User: The target is a bacterial cupin.

Target sequence: MNNETIIKDPSSSDTGWEFLDGSTRSAVNLRTSFVGIGTYRPGWRWSEHVGKQTGKPSENHIGYILSGSFIVKSANGEESVVGPSEAFELAPGHDAWVNGDQPCVALDFGCNEKHEL

Starting nanobody, numbered sequentially: EVQLVESGGGLVKPGGSLRLSCAASGFTFNPPAMAWFRQAPGKEREFVSAIYGISITSYADSVKGRFTISRDNAKNSLYLQMNSLRAEDTAVYYCAAREDYGFYPPEEDTMDYWGQGTLVTVSS

Co-folded model of the target and the binder:
């Protein structure tokens, strides 16, 4: 049984990622999950900056907006705005992009497959 | 069966350059994440660089600006261009790959496949 408290700072990770447009995301692995934080520039779009790079559609995604906003588009075409202090869960096949001309800063979460509770 | 085979290691003077290659075989689909790790004598294996898809890159702070990761999915190959080499870059360099599409950090215990390593020695 693993009862150790794990404390990490996602913004200080030396495994930060850079997208083609200069947007960034860094993340940490916890026991069963990861926590990411990204700074997404105006013009960043999931389908362009992630989907085209992997050749794969989007998957279920959970996050929380710290500042700025995203427009999210479900697979059925419905669009919503997600803004500061809002949590979101996006179904597979979604697209998302930065709303307006201000950066979006967001947390995202998921399970890492190498760990179990 | 999946195999990762590194090449390109060798002896080089400080300030020099080397290009490492990793030939990947046995994957049904190109793995979404590939990475380089290194292990110096008496130290733990540490992250060097990773690439997710074909263009989303990550670098350890100690190599940022000096090393460049790239991959060629048509050749099933991963590369590491190492410039401005320093004595502290001396290590066995390992290629690694992960099949899971989750966008989480490449750490030793999150990678599915490992190569056998190639030795890089930076010495005067």
């Amino acid at each position: 049984m693993n009862n150790e408290t794990i404390i990490k700072d996602p913004s200080s990770s030396d495994t930060g990622w850079e997208f083609l447009d200069g947007s960034t995301r860094s993340a940490v692995n916890l026991r069963t999950s990861f926590v990411g934080i990204g700074t997404y520039r105006p013009g960043w779009r999931w389908s362009e900056h992630v989907g085209k790079q992997t050749g794969k559609p989007s998957e279920n995604h959970i996050g929380y907006i710290l500042s700025g906003s995203f427009i999210v588009k479900s697979a059925n075409g419905e669009e919503s705005v997600v803004g500061p202090s809002e949590a979101f869960e996006l179904a597979p096949g979604h697209d998302a992009w930065v709303n307006g001309d201000q950066p979006c800063v967001a947390l995202d979460f998921g399970c890492n497959e190498k760990h179990e509770l | 069966e999946v195999q990762l085979v590194e090449s390109g290691g060798g002896l080089v003077k400080p300030g020099g350059s080397l290009r490492l290659s990793c030939a990947a075989s046995g994957f049904t689909f190109n793995p979404p994440a590939m990475a380089w790790f290194r292990q110096a004598p008496g130290k733990e294996r540490e992250f060097v660089s990773a690439i997710y898809g074909i263009s989303i890159t990550s670098y350890a702070d100690s190599v940022k600006g000096r090393f460049t990761i790239s991959r060629d999915n048509a050749k099933n190959s991963l590369y590491l261009q190492m410039n401005s080499l320093r004595a502290e870059d001396t290590a066995v360099y390992y290629c690694a790959a992960r099949e899971d599409y989750g966008f989480y950090p490449p750490e030793e215990d999150t990678m599915d496949y490992w190569g056998q390593g190639t030795l890089v020695t930076v010495s005067s």

All structures and binding outcomes here are computed, not measured.

The first round changes the binder's alanine 50 to tryptophan, isoleucine 56 to phenylalanine, serine 58 to tryptophan and threonine 110 to glutamate. The first three touch target Trp17, and Thr110 touches target Lys114. What happens?

Advisor: The modelled interaction gets much weaker, with no reliable pose. Three larger rings may crowd target Trp17, though no single replacement can be blamed.

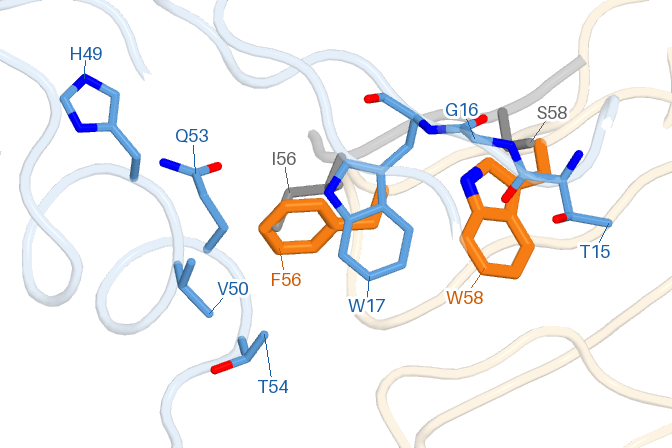
Isoleucine 56 to phenylalanine and serine 58 to tryptophan near target Trp17, with old side chains gray, new ones orange and target residues blue. Each close-up shows one of several predicted models, with close polar atoms joined by dashes; the text follows the consensus of the predictions, so the two can differ.

User: What about tyrosine 52 to serine, serine 55 to glycine, phenylalanine 103 to tryptophan and tyrosine 104 to phenylalanine? Their target contacts include Trp17, Gln53, Arg25 and Phe34, respectively.

Advisor: Predicted affinity is far lower, and the binder's placement is uncertain. Removing Tyr52's ring and Ser55's hydroxyl may contribute.

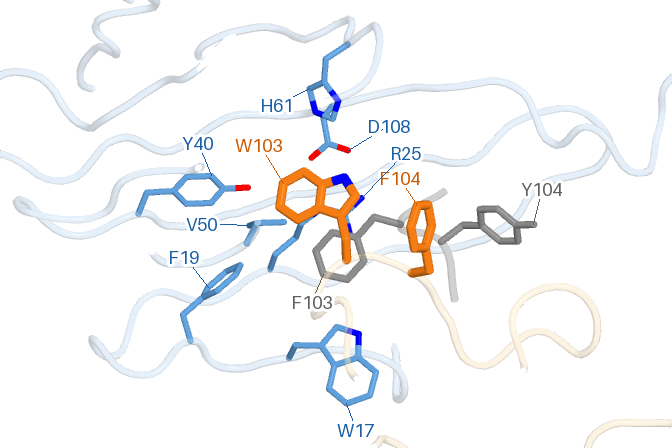
Phenylalanine 103 to tryptophan and tyrosine 104 to phenylalanine, with target Trp17 and Arg25.

User: And serine 55 to arginine with proline 106 to methionine? Ser55 hydrogen-bonds to target Gln53, while Pro106 rests against target Trp17.

Advisor: This is a much poorer predicted binder, without a dependable pose. One or both sites may need a compact residue.

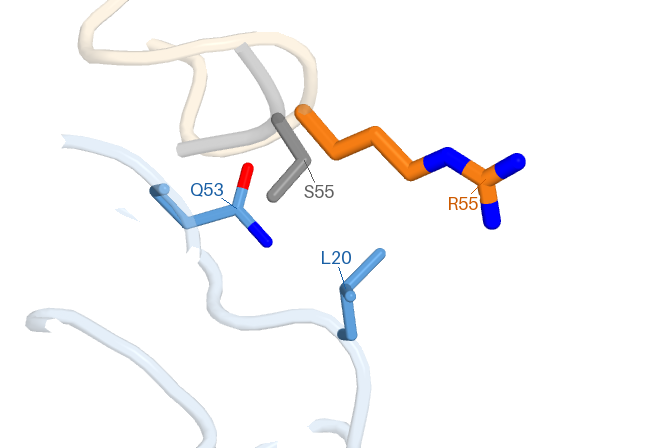
Serine 55 to arginine beside target Leu20 and Gln53.

User: Next come phenylalanine 29 to serine, tyrosine 101 to glutamate, phenylalanine 103 to tryptophan and tyrosine 104 to phenylalanine. Phe29 grazes target Lys56, Tyr101 leans on it, and the others touch target Arg25 and Phe34.

Advisor: Predicted affinity is lower. Glu101 forms a salt bridge with target Lys56 and Trp103 reaches target Val50 and His61, but binder Ile54 loses its backbone hydrogen bond to target Gln53, which may matter more.

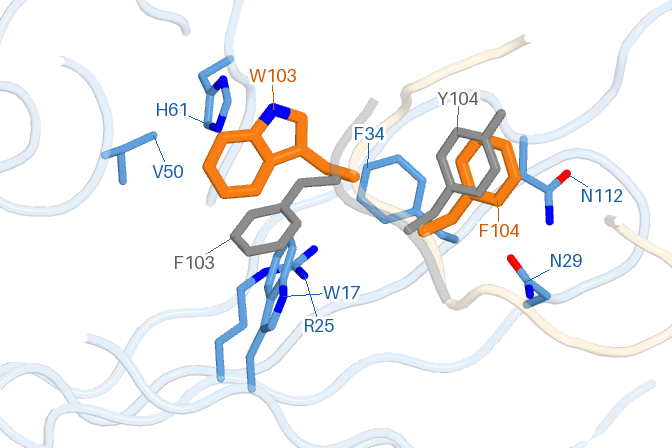
Phenylalanine 103 to tryptophan and tyrosine 104 to phenylalanine, with target Phe34 and His61.

User: Glycine 53 to proline? This binder glycine only brushes target Gln53 and Thr54.

Advisor: The modelled interaction gets weaker. Proline meets target Thr54, but binder Thr57 loses its backbone bond to target Glu18. The rigid ring may distort the CDR2 loop.

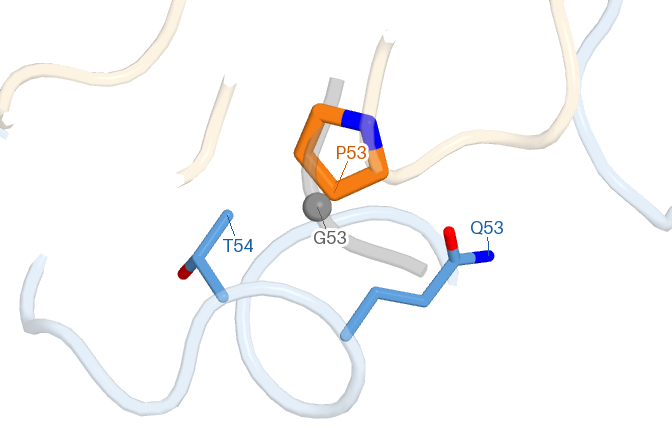
Glycine 53 to proline beside target Gln53 and Thr54.

User: How about arginine 98 to aspartate? Arg98 has no lasting target contact.

Advisor: Predicted affinity is higher, making this the running best. Asp98 forms a salt bridge with target Lys114, so reversing the charge probably turns repulsion into attraction.

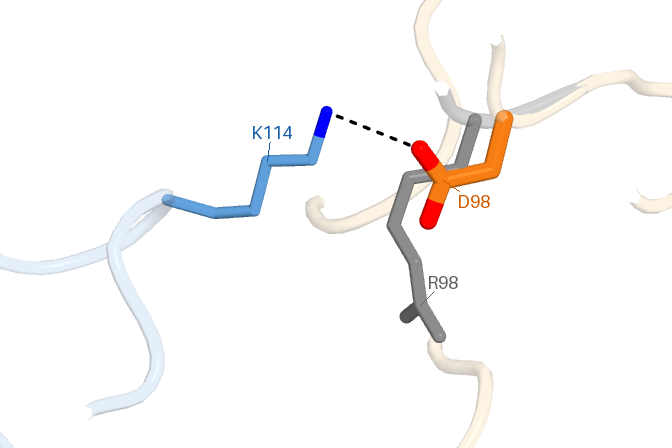
Arginine 98 to aspartate beside target Lys114.

User: Now proline 32 to alanine, isoleucine 54 to glycine, tyrosine 101 to serine and phenylalanine 103 to tryptophan? Pro32 has no steady partner; the others touch target Gln53, Lys56 and Arg25, respectively.

Advisor: The result is a far poorer predicted binder. Trp103 again reaches target His61, but Gly54 only skims target Gln53, and binder Ser58 loses its hydrogen bonds to the target backbone. Glycine may loosen CDR2, though its effect is not isolated.

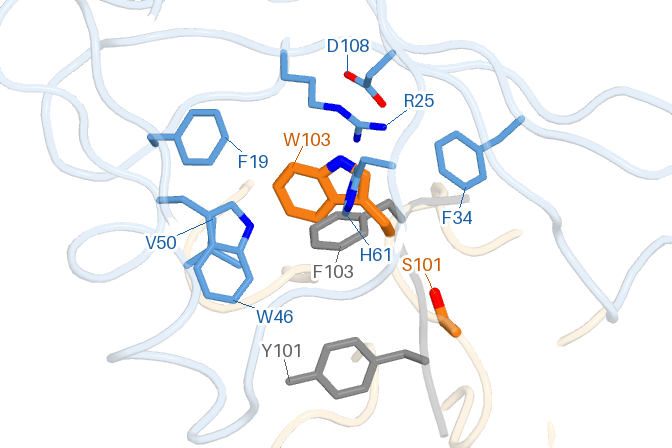
Phenylalanine 103 to tryptophan and tyrosine 101 to serine, with target Arg25 and His61.

User: What of glutamate 99 to aspartate with phenylalanine 103 to glutamine? Glu99 makes no stable contact; Phe103 lies against target Trp17, Arg25 and Phe34.

Advisor: The modelled interaction weakens. Asp99 grazes target Lys56, and Gln103 keeps the backbone bond to target Arg25 but leaves target Trp17. Lost aromatic packing may be the cost.

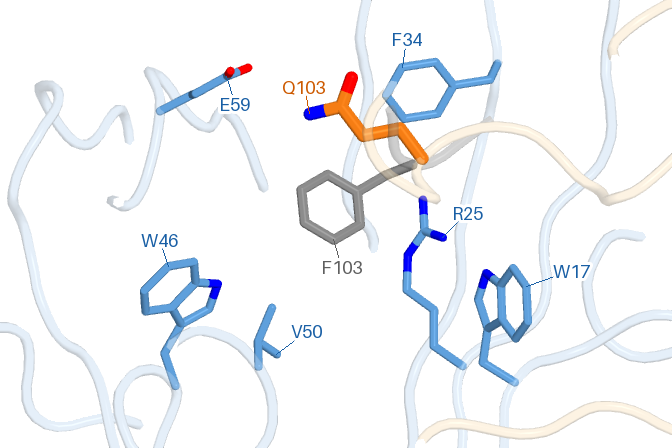
Phenylalanine 103 to glutamine among target Trp17, Arg25 and Phe34.

User: And serine 55 to asparagine with glutamate 107 to asparagine? They hydrogen-bond to target Gln53 and Asn29, respectively.

Advisor: Predicted affinity is much lower, and no trustworthy pose emerges. Asparagine is polar too, but its reach may not suit those bonds.

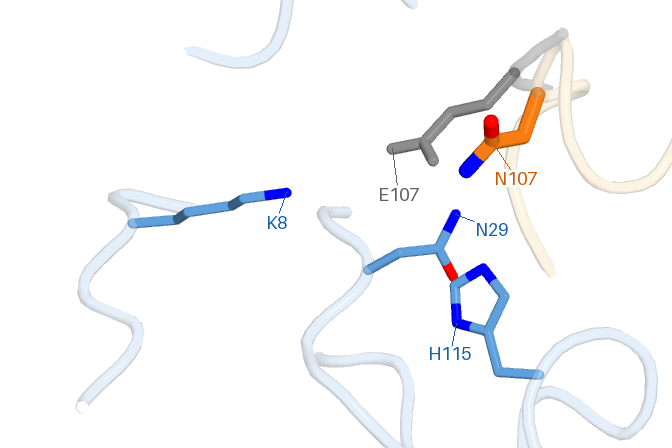
Glutamate 107 to asparagine, overlaid on the earlier design's pose, near target Asn29.

User: This round combines proline 32 to alanine, glutamate 99 to aspartate, tyrosine 101 to alanine and phenylalanine 103 to glutamine. Only Tyr101 and Phe103 have steady contacts, including target Lys56 and Arg25. How does it fare?

Advisor: It is a better predicted binder, and all four replacements carry forward. Gln103 keeps its backbone bond. Ala101 releases target Lys56, while binder Pro31 settles against target Thr54 and Lys56. Since Asp99 and Gln103 fare worse without them, one or both alanines apparently help, perhaps by letting CDR1 approach.

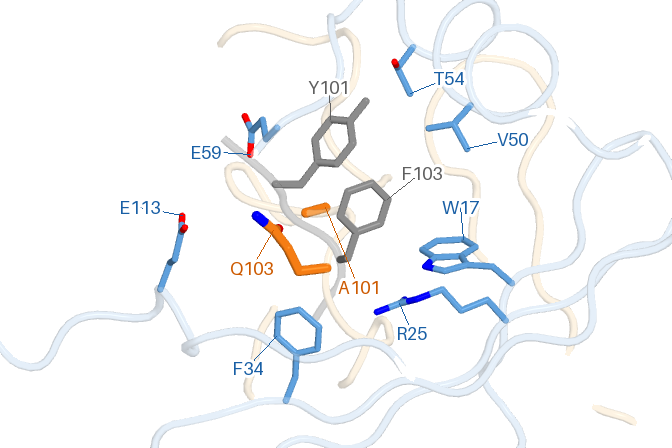
Phenylalanine 103 to glutamine and tyrosine 101 to alanine, with target Arg25 and Thr54.

User: Proline 106 to serine? The proline sits against target Thr15 and Trp17.

Advisor: Predicted affinity is lower. Serine holds neither contact, suggesting that this spot favors proline's nonpolar ring.

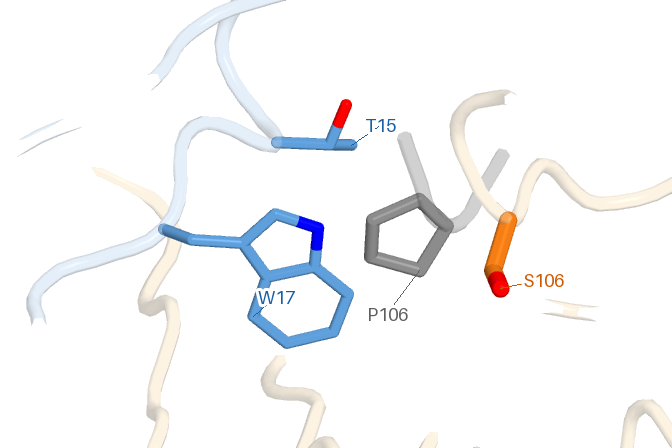
Proline 106 to serine beside target Thr15 and Trp17.

User: What about proline 105 to asparagine with aspartate 112 to asparagine? Pro105 touches target Ala27, and Asp112 has a salt bridge with target Lys114.

Advisor: The modelled interaction gets stronger, and this becomes the running best. Asn105 hydrogen-bonds to target Ser13, Thr15, Ser26 and the Ala27 backbone. Satisfying this hydroxyl-rich patch plausibly outweighs the salt bridge lost at binder position 112.

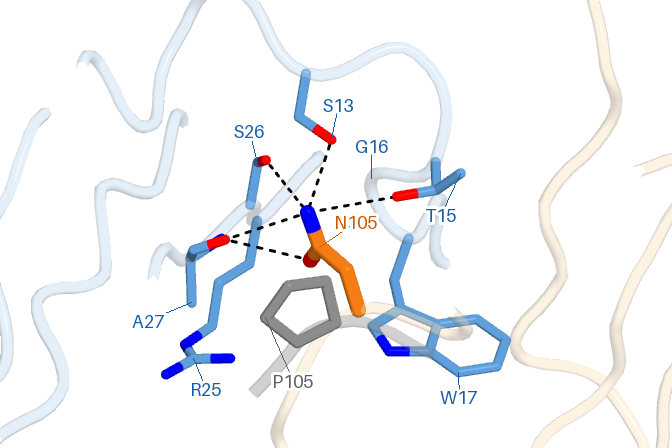
Proline 105 to asparagine among target Ser13, Thr15 and Ser26.

User: And tyrosine 59 to asparagine with proline 106 to tyrosine? Tyr59 brushes target Asp14; Pro106 still touches target Thr15 and Trp17.

Advisor: Predicted affinity is far lower. Tyr106 keeps both partners, but the binder shifts, and its Gln103 loses the bond to target Arg25. The bulkier ring may act as a wedge.

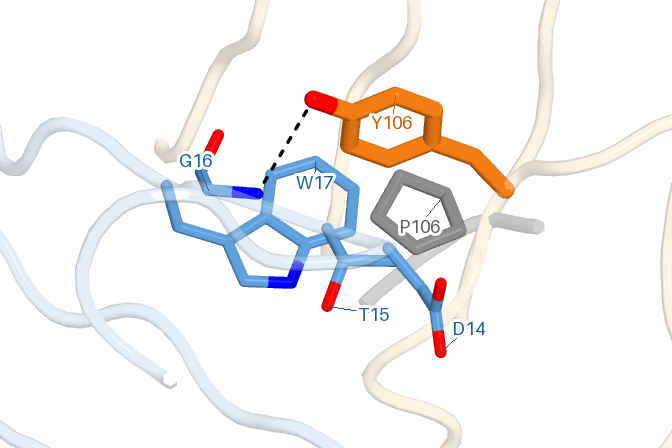
Proline 106 to tyrosine beside target Thr15 and Trp17.

User: Asparagine 105 to proline, alone? The asparagine bonds to target Ser13, Thr15, Ser26 and Ala27.

Advisor: That gives a poorer predicted binder. Proline touches target Thr15 and Ala27 but cannot donate hydrogen bonds, which supports crediting Asn105 for the earlier gain.

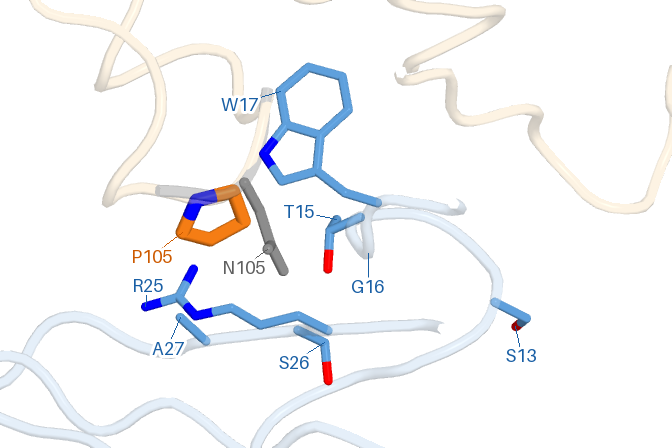
Asparagine 105 to proline among target Thr15, Ser26 and Ala27.

User: Threonine 57 to tyrosine? Its backbone pairs with that of target Glu18.

Advisor: The modelled interaction gets much weaker. The pairing survives, but binder Lys64 loses its salt bridge to Glu18, and binder Pro31 leaves target Lys56. These changes do not fully explain so large a drop.

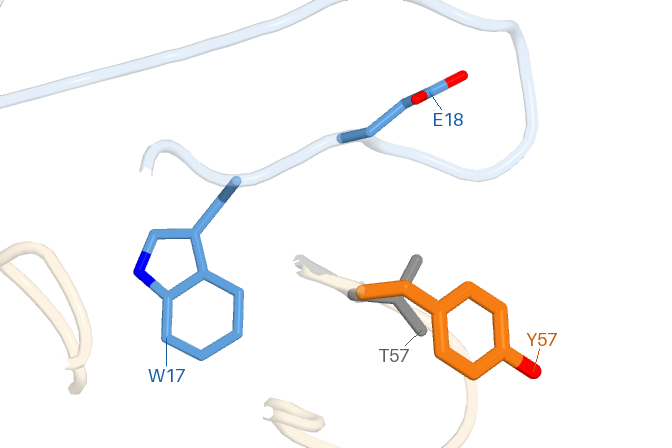
Threonine 57 to tyrosine near target Trp17 and Glu18.

User: Which design is best overall?

Advisor: It carries Ala32, Asp98, Asp99, Ala101, Gln103, Asn105 and Asn112. Its predicted affinity is far higher than the starting design's, and its interface is confidently modelled.

Final sequence: EVQLVESGGGLVKPGGSLRLSCAASGFTFNPAAMAWFRQAPGKEREFVSAIYGISITSYADSVKGRFTISRDNAKNSLYLQMNSLRAEDTAVYYCAADDDAGQYNPEEDTMNYWGQGTLVTVSS

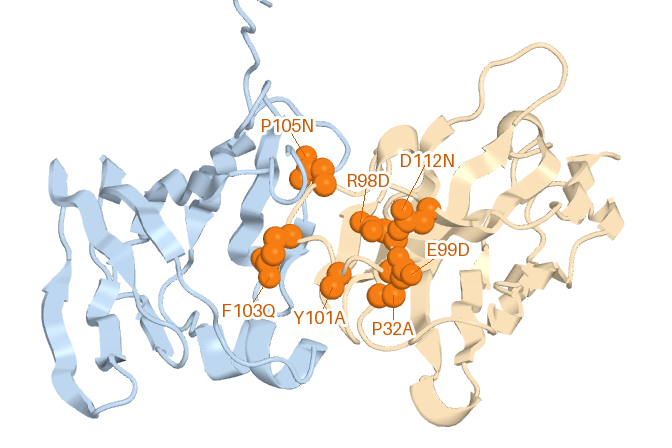
The final complex, with the target pale blue, the binder pale orange and changed side chains as orange spheres.

User: What does this target want from a binder?

Advisor: The predictions favor surrounding target Trp17 with the binder's Ala50, Tyr52, Ile56, Ser58 and Pro106, mostly compact or nonpolar side chains. Backbone bonds from binder positions 54, 57 and 103 hold target Gln53, Glu18 and Arg25. The predictions also favor an acid at binder position 98 facing target Lys114, asparagine at 105 for the polar patch, and alanines at 32 and 101 in combination with Asp99 and Gln103.

They disfavor extra bulk around target Trp17 and, in the binder, proline at 53, tyrosine at 57 and replacing Pro106. Every variant that replaces Ser55 or introduces Trp103 also fares worse, though always alongside other replacements.